Variants of a minibinder against RNA polymerase subunit omega

The target is the omega subunit of DNA-directed RNA polymerase from Pseudomonas aeruginosa.

Target sequence: MARVTVEDCLDNVDNRFELVMLATKRARQLATGGKEPKVAWENDKPTVVALREIASGLVDENVVQQEDIVEDEPLFAAFDDEANTEAL

Starting binder sequence: SPSPLEKMEYITKMIMKPPMSKKKMKRLIDKMEDLKIDLADIPDARKSLNRGINLLEKSIKLPEPSPSFIEELNAVMIDVLFAPAYDNQ

Computed backbone of the complex, before any changes:
Amino acid sequence: MARVTVEDCLDNVDNRFELVMLATKRARQLATGGKEPKVAWENDKPTVVALREIASGLVDENVVQQEDIVEDEPLFAAFDDEANTEAL
Amino acid sequence: SPSPLEKMEYITKMIMKPPMSKKKMKRLIDKMEDLKIDLADIPDARKSLNRGINLLEKSIKLPEPSPSFIEELNAVMIDVLFAPAYDNQ
């Protein structure tokens, strides 16, 4: 039974912002994208599994991008500017 | 409707994309309030989101946000992300 920490993850990502972005993308892939985690589920939620993957060094931006090809694309248009929430 | 994970990603993208206008701060408050509803069952996530909402509400009243404003908002999102990890123990 493993407990993941921010410090464990920061060994493998540049900063806390990148950690949030990487972990949320990965957790979504695990939850809805049909991807198998590179670590055991251990009955954990997708966010916890994603954090364990990152802390273990098994998942980084390259892995997430390679597996991101089947995404629904719900948030991509919202990234453009501050007015995008009105457009959604 | 977007999932809680999609909402977290969207909020984080908004935080990091300049500029941080008062209009954007008001929208961030709305999005964090919405996410707080989705995560009602995770007390630490709700507490962290409330901290972010309070920071935004204070910052809207200032001519300029504090120098640490973006870092503080990101710390809120980190705490939300990790809240399920601690609650599983």

All the structures and binding outcomes here are computed predictions, not measurements.

The first design carries M16S and K17Q, and predicted binding is about the same as the starting binder's. Serine, on binder helix 1, keeps methionine's contact with target F17, while loop position 17 has no lasting partner either way. The pose shifts, but a long side chain seems unnecessary at 16. The starting binder remains the current lead.

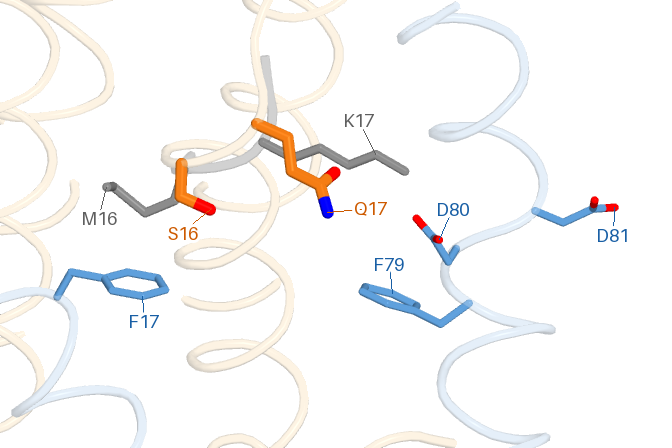
M16S and K17Q with target F17, F79, D80 and D81, showing old side chains in gray, new ones in orange and target residues in blue. Each close-up shows one of several predicted models, with close polar atoms joined by dashes; the text counts only contacts that most of the models share.

With Y10M and F82Y, predicted engagement of the target falls. In the current lead, Y10 rests on target L75, and F82, on helix 4, sits among target V4, T5, V6, L19 and L51. Burying a hydroxyl in that largely hydrophobic pocket could be costly, but the variant cannot be placed reliably, and either edit could be responsible.

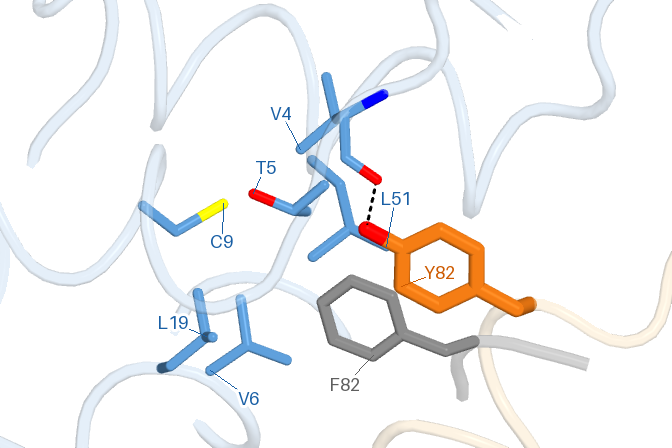
F82Y with target V4, T5, V6, C9, L19 and L51.

The complex bearing R27K and S48K is expected to be no tighter or looser than the current lead's. On binder helix 2, R27 only grazes the target's tail, whereas lysine hydrogen-bonds to target T85 and forms a salt bridge with E86. Binder position 48, on helix 3, stays out of contact. Competition from water may leave the new polar pairings worth little.

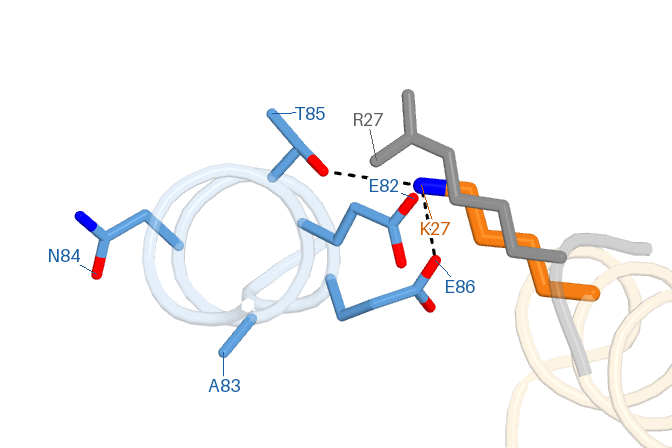
R27K with target E82, A83, N84, T85 and E86.

Relative to the current lead, the design with E9M and L81Y is predicted to bind worse. Binder E9 lies against target L75, and L81 fits against the small or aliphatic side chains of target V20, A23 and L51. Tyrosine may be too large and polar there, though with no dependable pose and a second edit present, that is an inference.

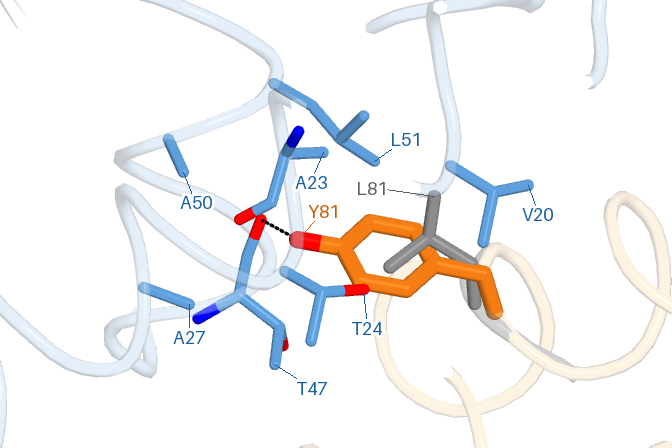
L81Y with target V20, A23, T24, A27, T47 and L51.

For the T12G and L81W variant, computed binding deteriorates, and again no pose can be trusted. Glycine removes the side chain that meets target V20 and M21, and it tends to destabilize helices. Tryptophan puts another bulky ring at binder position 81. Both aromatic substitutions there fit a shortage of room, although neither is tested alone.

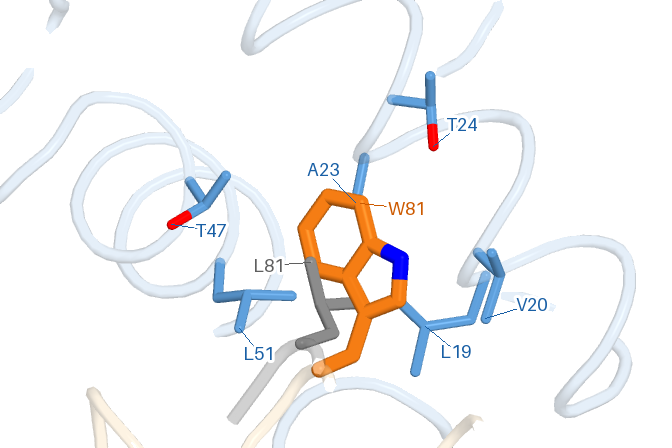
L81W with target L19, V20, A23, T24, T47 and L51.

K13L with K17S gives predicted engagement comparable to the current lead's. Binder K13 touches target M21, and leucine extends that contact to L75, F76 and F79, while the new serine merely brushes target D80. Leucine suits this hydrophobic patch chemically, yet the added packing brings no clear computed benefit, and the pair is not kept.

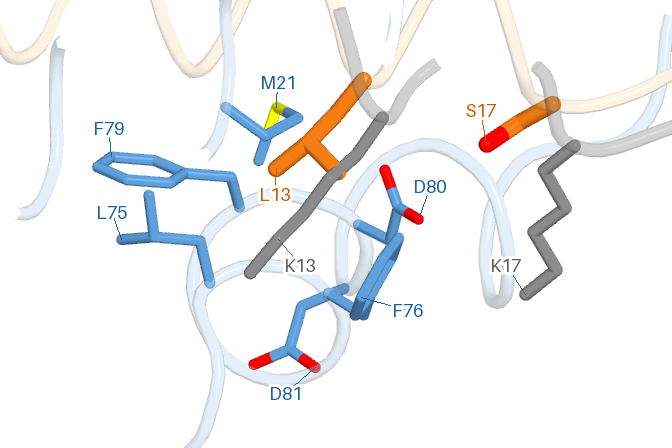
K13L and K17S with target M21, L75, F76, F79, D80 and D81.

With L5H and M77T, the modelled complex is about as tight as the current lead's. Binder L5 nestles against target A27 and T47, whereas histidine hydrogen-bonds to T47. The shorter threonine at 77 almost loses target V20. The pose shifts, bringing binder Y86 and D87 to target T47 and K45, which may offset the lost packing. The starting binder still leads.

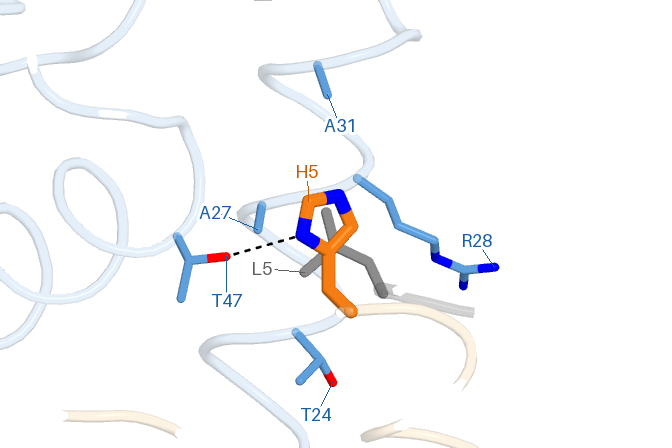
L5H with target T24, A27, R28, A31 and T47.

Against the current lead, the design with M16N and K31R is predicted to bind better. Asparagine retains methionine's contact with target F17, and neither lysine nor arginine at 31, on helix 2, holds a steady contact. Target T24 now meets binder L5 instead of M8, and binder N74 leaves target F17. These small changes do not explain the gain. Both edits are carried forward in the new lead.

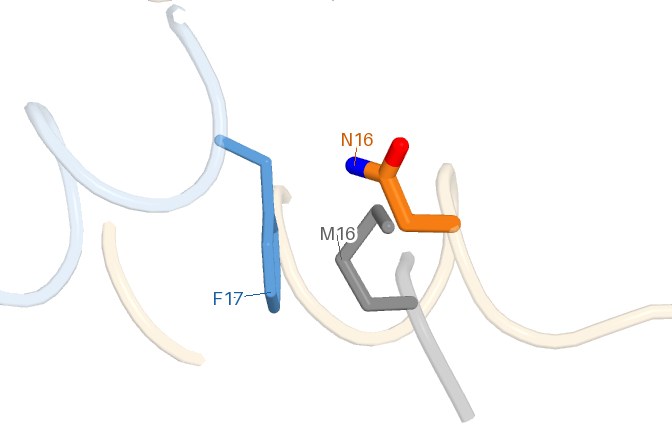
M16N with target F17.

For the Y10R and M14R variant, binding is expected to stay much as it is. In the current lead, Y10 leans on target F79. Arginine gives that up, and position 14, also on helix 1, engages nothing before or after. Binder E6 loses its salt bridge to target R28 and approaches the acidic D72 and E73. These changes look unfavorable, so the contacts do not account for the neutral result. Neither edit is kept.

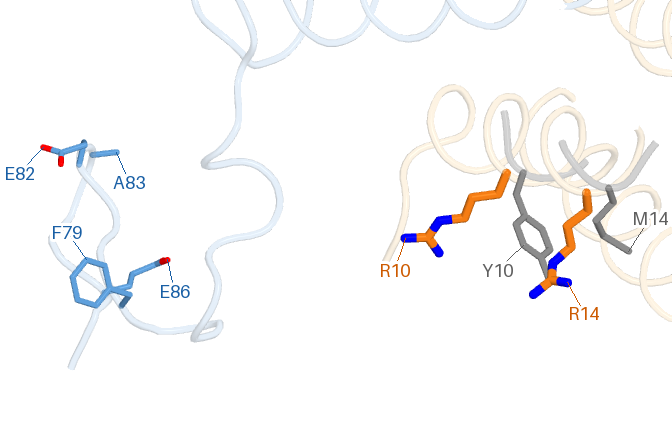
Y10R and M14R with target F79, E82, A83 and E86.

K17N and R31A together leave modelled engagement level with the current lead's. The binder settles differently, with its A31 against target F76, while loop position 17 remains free. Arginine at 31 therefore seems dispensable, though the altered pose and second edit prevent crediting the earlier gain to M16N alone. The current lead keeps K17 and R31.

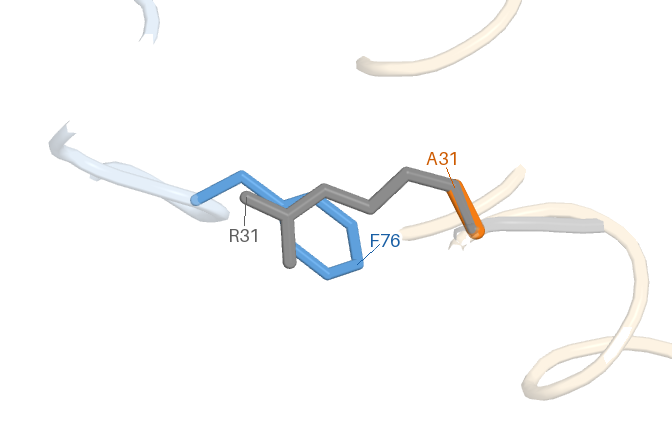
R31A with target F76, the old binder overlaid on the new pose.

The complex bearing I78A and P84M, both on helix 4, is predicted to be far tighter than the current lead's. Binder I78 contacts target V6, R16, L19 and V20, and alanine keeps only R16. Where P84 skims target K45 and V48, M84 makes a backbone hydrogen bond to K45. The pose shifts, and binder L5 and A85 meet target T47. A smaller residue at 78 may let the helix seat differently, while replacing proline frees the backbone and restores its amide hydrogen. Their contributions cannot be separated, and both go forward.

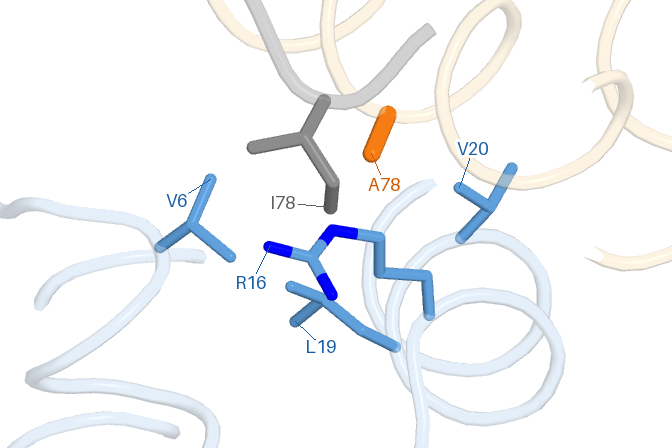
I78A with target V6, R16, L19 and V20.

Relative to this new lead, the design with M8L and K13L is expected to bind slightly better. Binder M8 hardly reaches target V20 and T24, whereas leucine sits against V20. L13 keeps lysine's contact with target M21 but offers an uncharged, hydrophobic partner. K13L brought no clear gain earlier, which may point toward M8L, but the background differs. Both edits join the current lead.

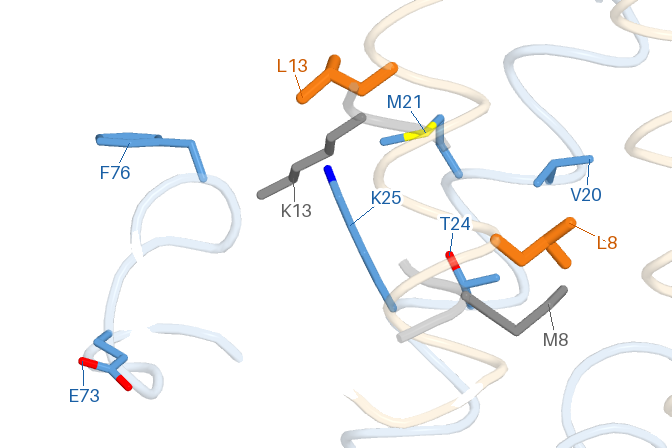
M8L and K13L with target V20, M21, T24, K25, E73 and F76.

For the K7R and L13D variant, predicted binding is essentially unchanged. Arginine preserves the contact between helix 1 and target F79, and aspartate still touches target M21 while adding F76. Position 13 apparently tolerates either charge, which argues against a strict need for a hydrophobic residue. The current lead stands.

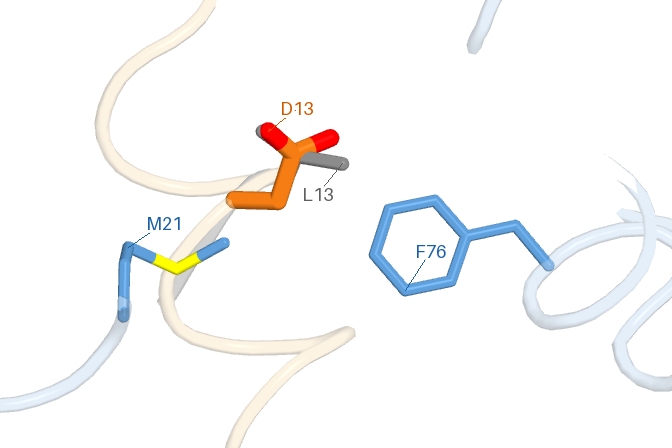
L13D with target M21 and F76.

Y10K with L73M has little effect on predicted engagement. By now binder Y10 lies among target L75, F76 and F79 and hydrogen-bonds to D81. Lysine loses all of this, and position 73, on helix 4, stays off the target. New contacts from binder S3 and P4 to target A83 and L88 may compensate, or this end of the target may contribute little. The edits are set aside.

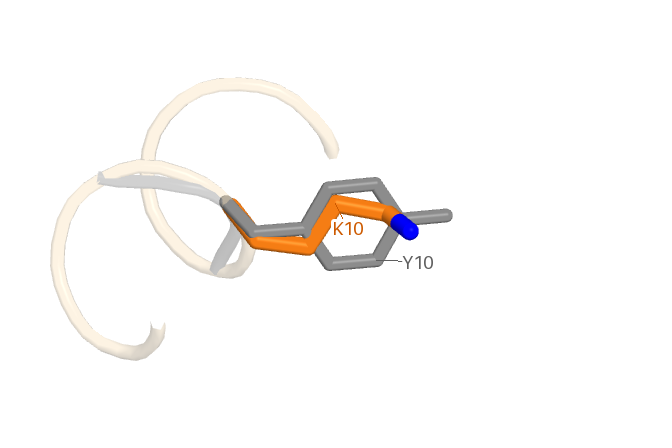
Y10K, the old binder overlaid on the new pose, with no target residue near enough to draw.

The best design overall carries M8L, K13L, M16N, K31R, I78A and P84M. It is predicted to bind far better than the starting binder, and its interface is modelled with confidence.

Final binder sequence: SPSPLEKLEYITLMINKPPMSKKKMKRLIDRMEDLKIDLADIPDARKSLNRGINLLEKSIKLPEPSPSFIEELNAVMADVLFAMAYDNQ

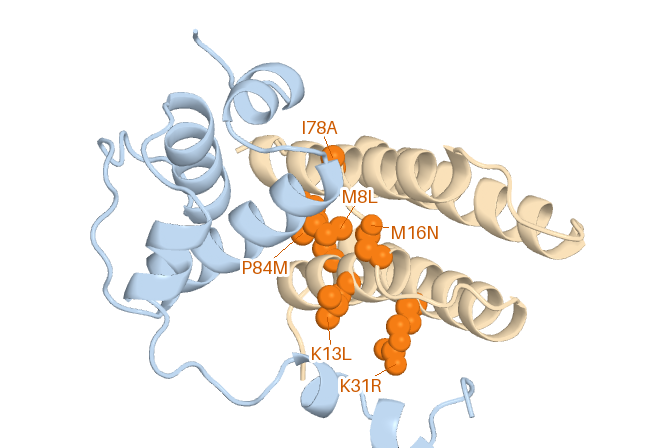
The final complex, with the target in pale blue, the binder in pale orange and side chains that differ from the start as orange spheres.

The predictions favor a binder that lays helices 1 and 4 against the target helix bearing F17, V20, M21 and T24. On binder helix 1, L5, L8, T12 and L13 cover that surface with modest, mostly nonpolar side chains, although position 13 also accepts charge and polar asparagine serves at 16. On helix 4, the favored arrangement is leucine at 81 against target V20 and phenylalanine at 82 against target V4, T5, V6 and L51. The largest predicted gain comes from pairing a small residue at 78 with replacement of proline at 84, and in the final model the backbones of binder M84 and A85 hydrogen-bond to target K45.

The predictions argue against bulky aromatics at binder position 81, tyrosine at 82 and glycine at 12, with the caveat that each appears only alongside another edit. Contacts with the target's C-terminal stretch, from L75 onward, come and go with little computed effect. A close fit to the target's hydrophobic surface around V20 and V6 appears to matter more.